Target, a DUF7007 domain-containing protein from Deinococcus: MGPDREELAPLPPQEVSPWGVVTFQEEVMPGVIFVETGSHGGYHLSPAVNERIPAPVRRANGYYEQDIEAALCAYFVPFPGANPTDVQVVLETQFPEIYAGIMRGDFKN

Starting binder, a 124-residue nanobody (VHH): EVQLVESGGGVVQPGGSLRLSCAASGFAISEVFMYWYRQAAGIERELIASIKRDGSISYADSVKGRFTISRDNSENTMYLQMNSLRAEDTGLYYCVKLEILEERKRGFGFDVHWGQGTLVTVSS

Co-folded model of the target and the binder:
Amino acid sequence: MGPDREELAPLPPQEVSPWGVVTFQEEVMPGVIFVETGSHGGYHLSPAVNERIPAPVRRANGYYEQDIEAALCAYFVPFPGANPTDVQVVLETQFPEIYAGIMRGDFKN
Amino acid sequence: EVQLVESGGGVVQPGGSLRLSCAASGFAISEVFMYWYRQAAGIERELIASIKRDGSISYADSVKGRFTISRDNSENTMYLQMNSLRAEDTGLYYCVKLEILEERKRGFGFDVHWGQGTLVTVSS
């Protein structure tokens, strides 16, 4: 099955990201790679993992900035080390319309 | 070490007023986002007031016109003035710090800290 094979296969190392040349990268869980450039850090989700995030929240290229966008994906895809309470504060304060939709039950994984 | 210490809670009659304080240490409150949350028994925490780095302020509809958030950067202290208190305002009141980190280190680029809370009881 294509989705299972995509999730099991690591993403190939990337030389560039939407934020510039990659200076460091490390897979933190299957299909989730921490990516660092000279000016940015964030997470790159494999296509299969990115599909777990609801379309209104999902970044099409699978890249989520470390600062606040990472909370979008950390809510829907459990990350090692993510504190759920902290993630909820970030969503409620920085993405209030998305958070309101979550509380209403508008989204499903 | 980051610390947030709330004070000023107590018992007050409906229609009364209280002023809460949140004394911060280990960081400058002018450089971060600061919030007041409250929690009544058996209910999820509610965001009720915010003040951003630039001083811009917002309130939940449930408290608009009755509560005023402010800060004193020289004392590193945030305040919540609560007027026209109602029974439904009863709960634990927390101050919360959110810092957006600009360093490119592994992990999340945000840092959240909660105080221990101060109890407000509105009863006749």

The site on the target has a helical part (A70, A71 and much of T85 to Q94), a strand surface (F24, F34, E36, Y43) and loops that include H40, Q66 to I68, G81 and A82. The binder meets it mainly through CDR3, with help from CDR1 and the framework. Numbering is sequential along each chain and follows no antibody scheme. Every structure and binding effect here is computed, not measured.

## Candidate 1: K105Q+F110Y

The starting binder is the current lead. In its CDR3, the K105 backbone hydrogen-bonds to target Q66, and F110 rests against target A71, D86 and V90. The thing to know about K105Q+F110Y is that it is predicted to weaken the interaction.

Y110 hydrogen-bonds to the target backbone at D67 and A71, but Q105 loses the Q66 bond and binder R104 lets go of target G38. These losses may outweigh the gain, though neither replacement can be blamed alone.

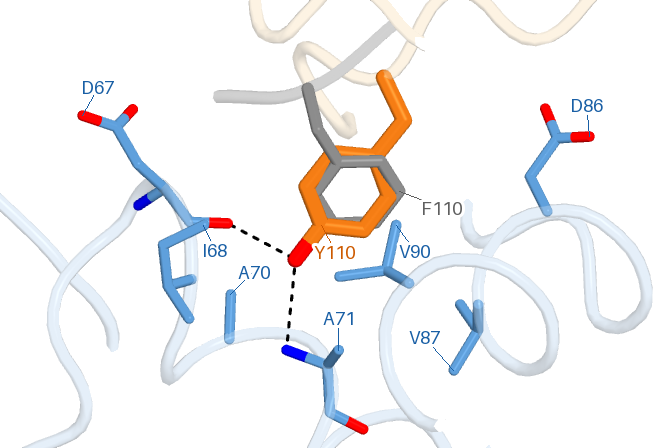
F110Y, with the old side chain in gray, the new one in orange, and target residues including D67, A71 and V90 in blue. Throughout, dashed lines are the polar contacts of just the one model drawn; the text follows the consensus of the predictions, so the two can differ.

## Candidate 2: R106I+G107H

Binder R106 lies on target F24 and F34 and forms a salt bridge with E26, while the binder's G107 backbone hydrogen-bonds to target Y43 and Q66. Computationally, the binder carrying R106I+G107H binds comparably to the current lead, which stays in place.

I106 only grazes the target, whereas H107 leans on target F34 and keeps the Y43 bond. The histidine ring may make up for some of the arginine's lost packing.

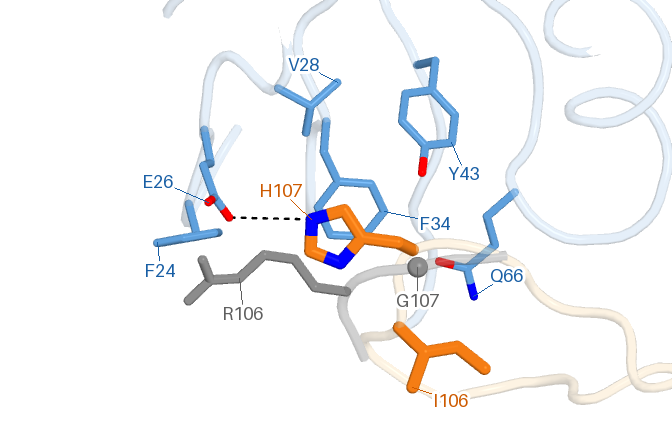
R106I+G107H beside target F24, E26, F34, Y43 and Q66.

## Candidate 3: G109Y

G109 in CDR3 makes a backbone-to-backbone hydrogen bond with target Q66. With G109Y, binding is expected to decrease relative to the current lead.

The bond survives and the ring touches target F34 and Q66, but binder R104 loses target G38 and S39. A side chain here seems to unsettle the rest of the loop.

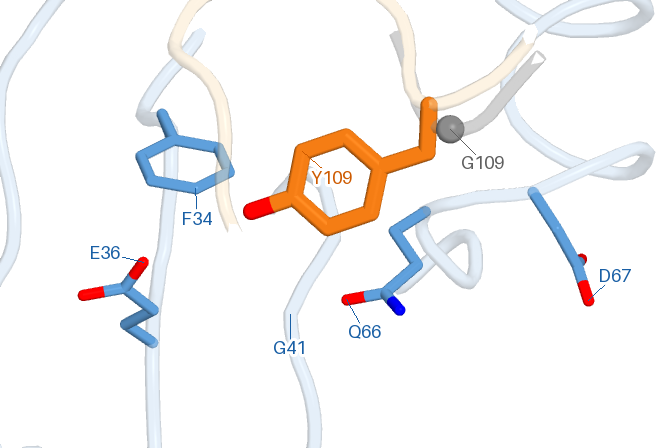
G109Y with target F34, E36, Q66 and D67.

## Candidate 4: L98F

L98, early in CDR3, sits against Q94 on the target's helical surface. L98F likely favors complex formation, and this variant becomes the current lead.

F98 reaches target V90 as well as Q94. Elsewhere, binder R106 gains a salt bridge to target E36, while binder Y35 and R104 lose hydrogen bonds. The longer hydrophobic side chain may fill the space beside the helix better.

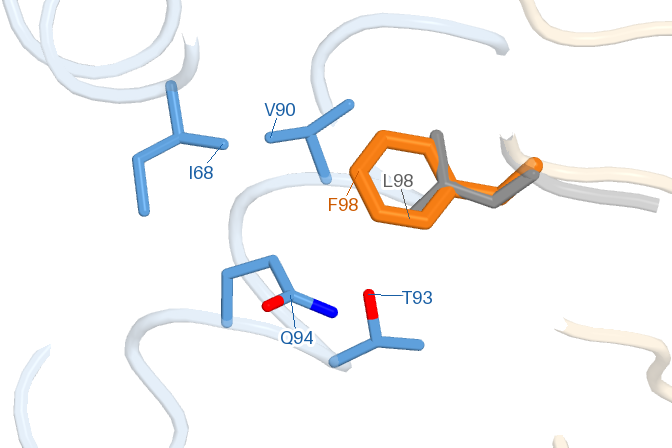
L98F near target I68, V90, T93 and Q94.

## Candidate 5: Y35T+E103S

Y35 in CDR1 covers target T93, and E103 in CDR3 has no lasting contact with the target. The thing to know about Y35T+E103S is that it greatly weakens the predicted interaction.

T35 hardly reaches T93, which binder F33 now touches, and binder W114 loses a hydrogen bond to target D86. S103 stays clear of the target. Loss of the tyrosine ring is the likelier cause, although the pair does not isolate it.

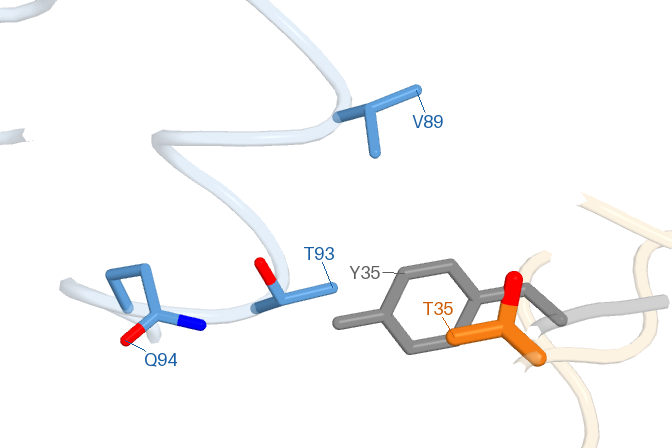
Y35T facing target V89, T93 and Q94.

## Candidate 6: F110S+V112I

In the current lead, F110 touches target V90, and V112, late in CDR3, touches target D86 and V89. Computationally, the binder carrying F110S+V112I binds far less favorably.

The complex cannot be modelled reliably, so there are no new contacts to read. Trading a ring for a small polar serine plausibly removes hydrophobic packing, but the isoleucine may also contribute.

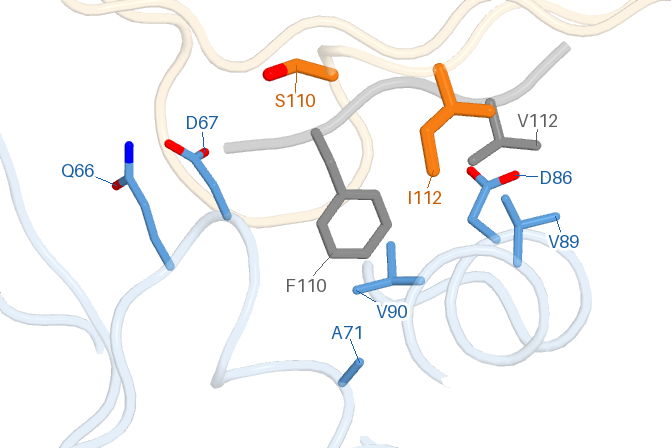
F110S+V112I with target A71, D86, V89 and V90.

## Candidate 7: F108P+F110W

Binder F108 nestles among target Y43, A70, A74, F79 and A82, while binder F110 meets only target V90. Once F108P+F110W is in place, binding is expected to increase relative to the current lead. Both replacements are carried forward with L98F.

P108 settles on target G81 and A82, and W110 spreads across target I68, A70, A71, V87 and V90. The broad indole probably suits this nonpolar patch, and the smaller proline may leave it room.

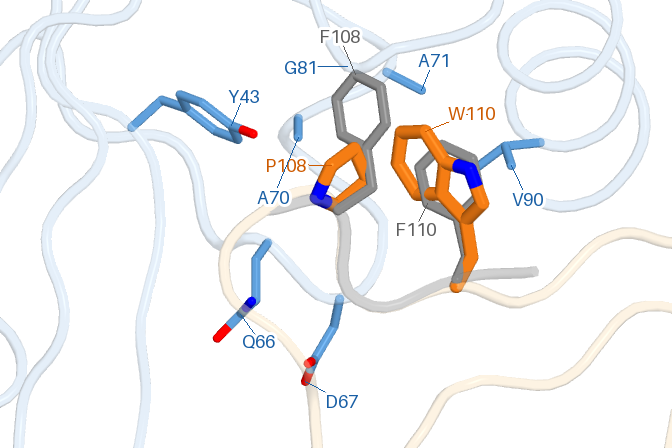
F108P+F110W among target Y43, A70, A71, G81 and V90.

## Candidate 8: G109Y

Binder G109, now between P108 and W110, still pairs its backbone with that of target Q66. In this setting G109Y likely disfavors complex formation by a wide margin.

Y109 keeps that pairing, adds a hydrogen bond to Q66 and touches target H40 and D67, while binder I100 loses D67. Again, contacts gained at this position appear to come at a neighbor's expense.

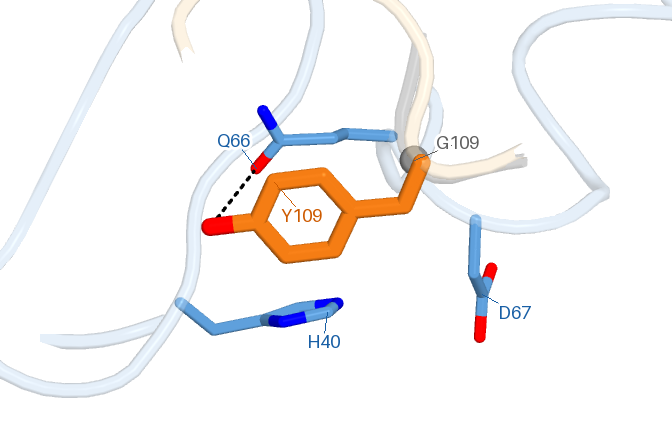
G109Y beside target H40, Q66 and D67.

## Candidate 9: W110L

Binder W110 spans target I68, A70, A71, V87 and V90. The thing to know about W110L is that it is predicted to weaken the interaction sharply.

L110 retains only V90. This single replacement suggests that hydrophobic character is not enough, and that the side chain must be large enough to cover the patch.

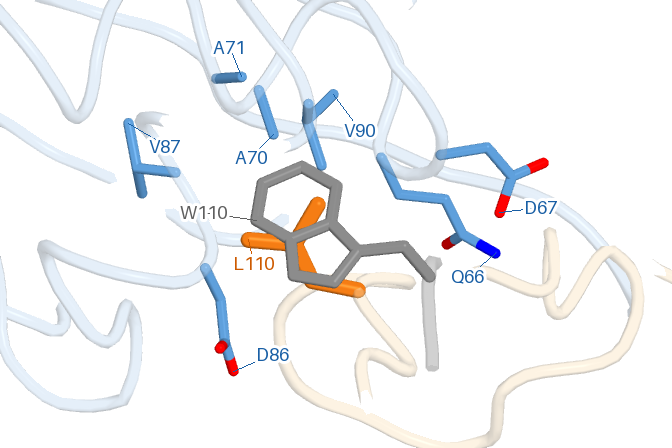
W110L with target A70, A71, V87 and V90.

## Candidate 10: V112A

Binder V112 rests on D86 and V89 of the target helix. Computationally, the binder carrying V112A binds much less favorably than the current lead.

A112 still touches D86 but falls short of V89. The valine's branches probably supply important nonpolar packing there.

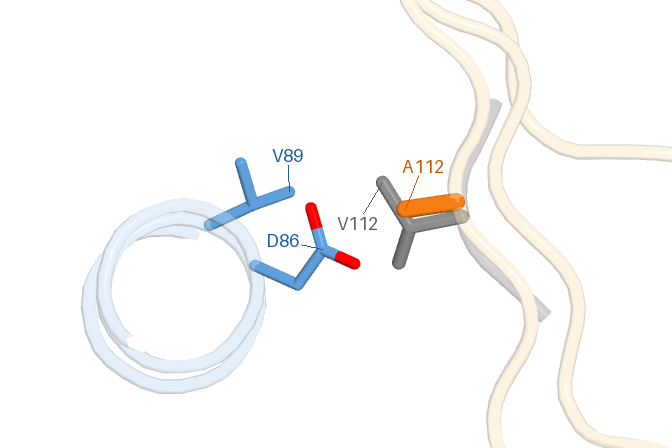
V112A opposite target D86 and V89.

## Candidate 11: R106L+P108F

Binder R106 lies across target F24 and F34 and pairs with E36, and binder P108 touches target G81 and A82. With R106L+P108F, binding is expected to fall well below that of the current lead.

L106 keeps the aromatic contacts without the salt bridge, and F108 regains its earlier partners, including target A70. The lost charge may be costly, or F108 may crowd binder W110 near A70. This pair cannot separate the two effects.

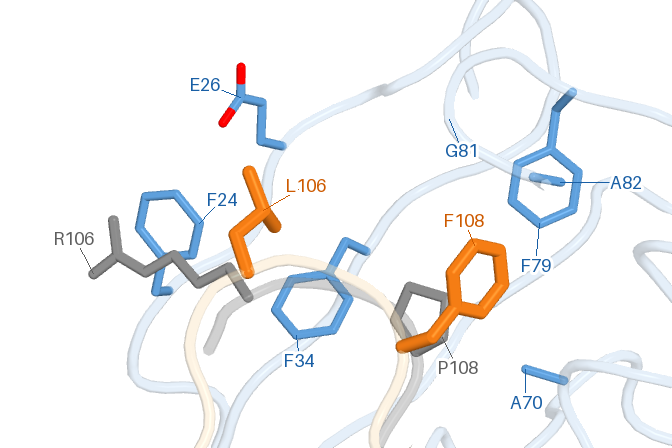
R106L+P108F with target F24, F34, A70, F79 and A82.

## Candidate 12: R106G

Here only binder R106 changes, giving up the side chain that meets target F24, F34 and E36. R106G likely disfavors complex formation strongly.

G106 merely brushes F34. The missing packing and salt bridge probably account for the drop, and glycine may also loosen the loop.

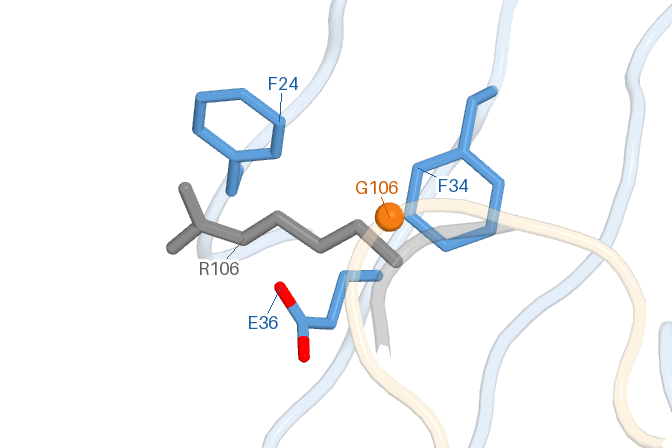
R106G near target F24, F34 and E36.

## Candidate 13: G107S

Binder G107 hydrogen-bonds through its backbone to target Q66. The thing to know about G107S is that it weakens the modelled interaction.

S107 keeps the same bond, so the contacts do not explain the result.

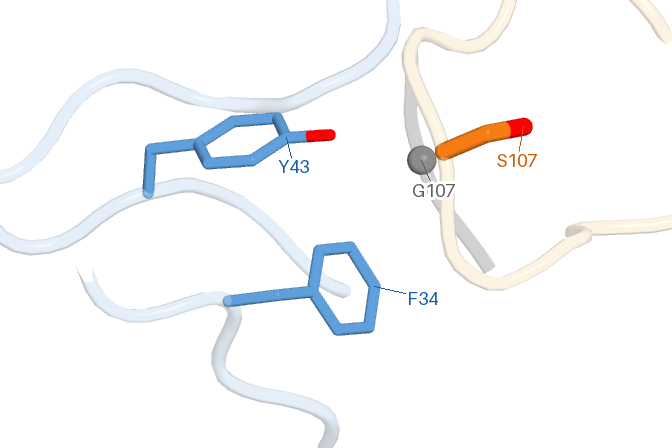
G107S beside target F34 and Y43.

## Candidate 14: G107H+V112Y

This pair alters binder G107, bonded to target Q66, and binder V112, seated on target D86 and V89. Computationally, the binder carrying G107H+V112Y compares very unfavorably with the current lead.

No trustworthy arrangement of the complex emerges. Since H107 is tolerated in candidate 2, albeit with different neighbors, suspicion falls on tyrosine being too bulky for position 112.

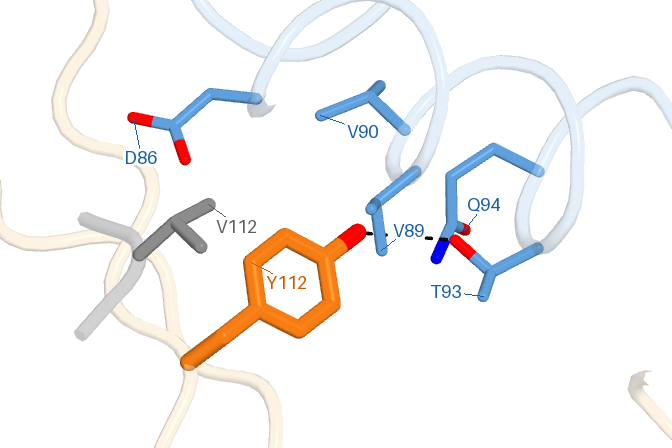
V112Y with target D86, V89, V90 and T93.

## Candidate 15: K105P

In the current lead, K105 makes only glancing contact with target Q66. Once K105P is introduced, binding is expected to increase, and this variant takes over as the current lead.

The P105 backbone hydrogen-bonds to Q66. Proline restricts backbone motion and may hold the loop in a shape suited to that bond.

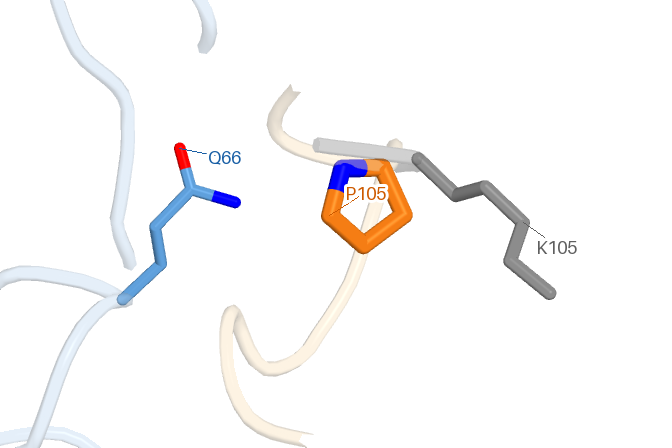
K105P next to target Q66.

## Candidate 16: G109H

Binder G109 still shares its backbone hydrogen bond with target Q66. G109H likely disfavors complex formation to a large degree.

H109 adds hydrogen bonds to target Q66 and D67, but binder R104 loses its packing on Q66 and its salt bridge with D67, and binder P105 loses its Q66 bond. Like tyrosine, histidine seems to displace other parts of CDR3.

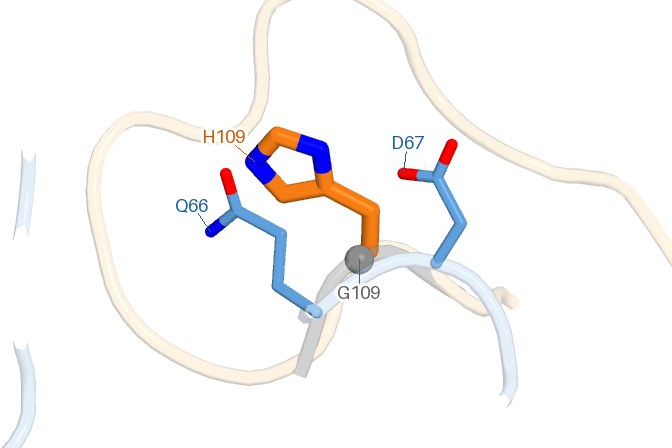
G109H with target Q66 and D67.

## Candidate 17: F98M

Binder F98 lies against target V90 and Q94. The thing to know about F98M is that it leaves the predicted interaction about the same. The current lead keeps F98.

M98 touches only Q94. Binder Y35 gains a hydrogen bond to target T93 and binder R104 loses its salt bridge with target D67. These shifts may balance, and an aromatic ring does not appear essential here.

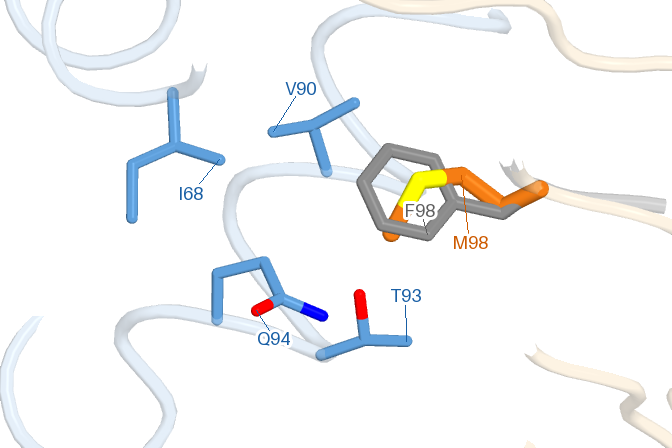
F98M near target I68, V90, T93 and Q94.

## Candidate 18: R106Q

Binder R106 lies along target F24, F34 and E36, forming a salt bridge with the last. Computationally, the binder carrying R106Q binds less favorably than the current lead.

Q106 keeps the aromatic contacts and hydrogen-bonds to E36. A neutral amide is probably only a partial substitute for the charge pair.

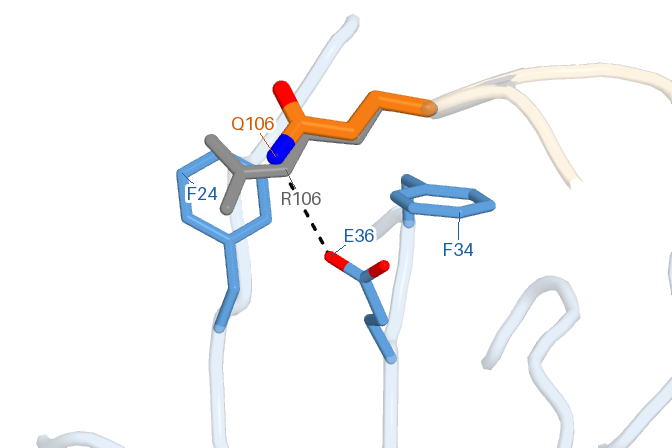
R106Q beside target F24, F34 and E36.

## What this target wants

The best design overall is candidate 15, which carries L98F+K105P+F108P+F110W. Its predicted binding is far better than the starting binder's, and its interface is modelled with confidence.

Final sequence: EVQLVESGGGVVQPGGSLRLSCAASGFAISEVFMYWYRQAAGIERELIASIKRDGSISYADSVKGRFTISRDNSENTMYLQMNSLRAEDTGLYYCVKFEILEERPRGPGWDVHWGQGTLVTVSS

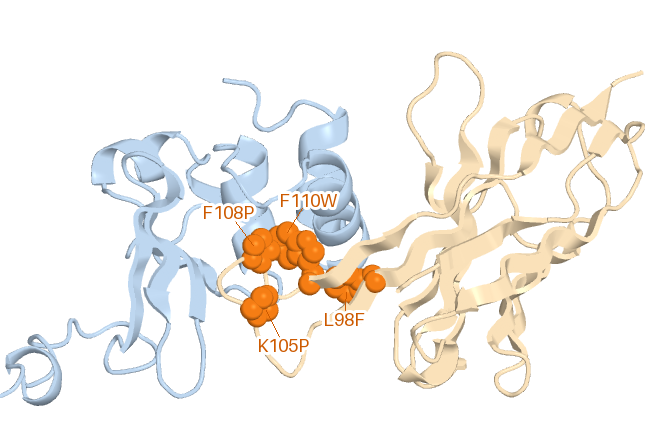
The whole final complex, with the target in pale blue, the binder in pale orange and the side chains that differ from the start as orange spheres.

On the target's helical surface, the predictions favor well-fitted hydrophobic side chains. The binder does best with tryptophan at 110 over the patch from target I68 to V90, valine at 112 against target V89, and phenylalanine or methionine at 98. Binder Y35 on target T93 is worth keeping. Framework Y37, L47 and W114 also touch this surface, but no candidate varies them.

On the strands, the predictions favor arginine at binder 106, which combines packing on target F24 and F34 with a salt bridge to E36. Target Q66 is held largely by the binder's backbone, with proline preferred at 105 and glycine retained at 107 and 109. Nearby, binder R104 pairs with target D67. Binder P108 fits against target G81 and A82, though its own contribution is never isolated.

The predictions argue against shrinking binder 110 or 112, removing the arginine at 106 without compensation, and placing serine at 107. They also consistently disfavor a bulky side chain at 109, where each replacement adds contacts of its own while other CDR3 residues lose theirs.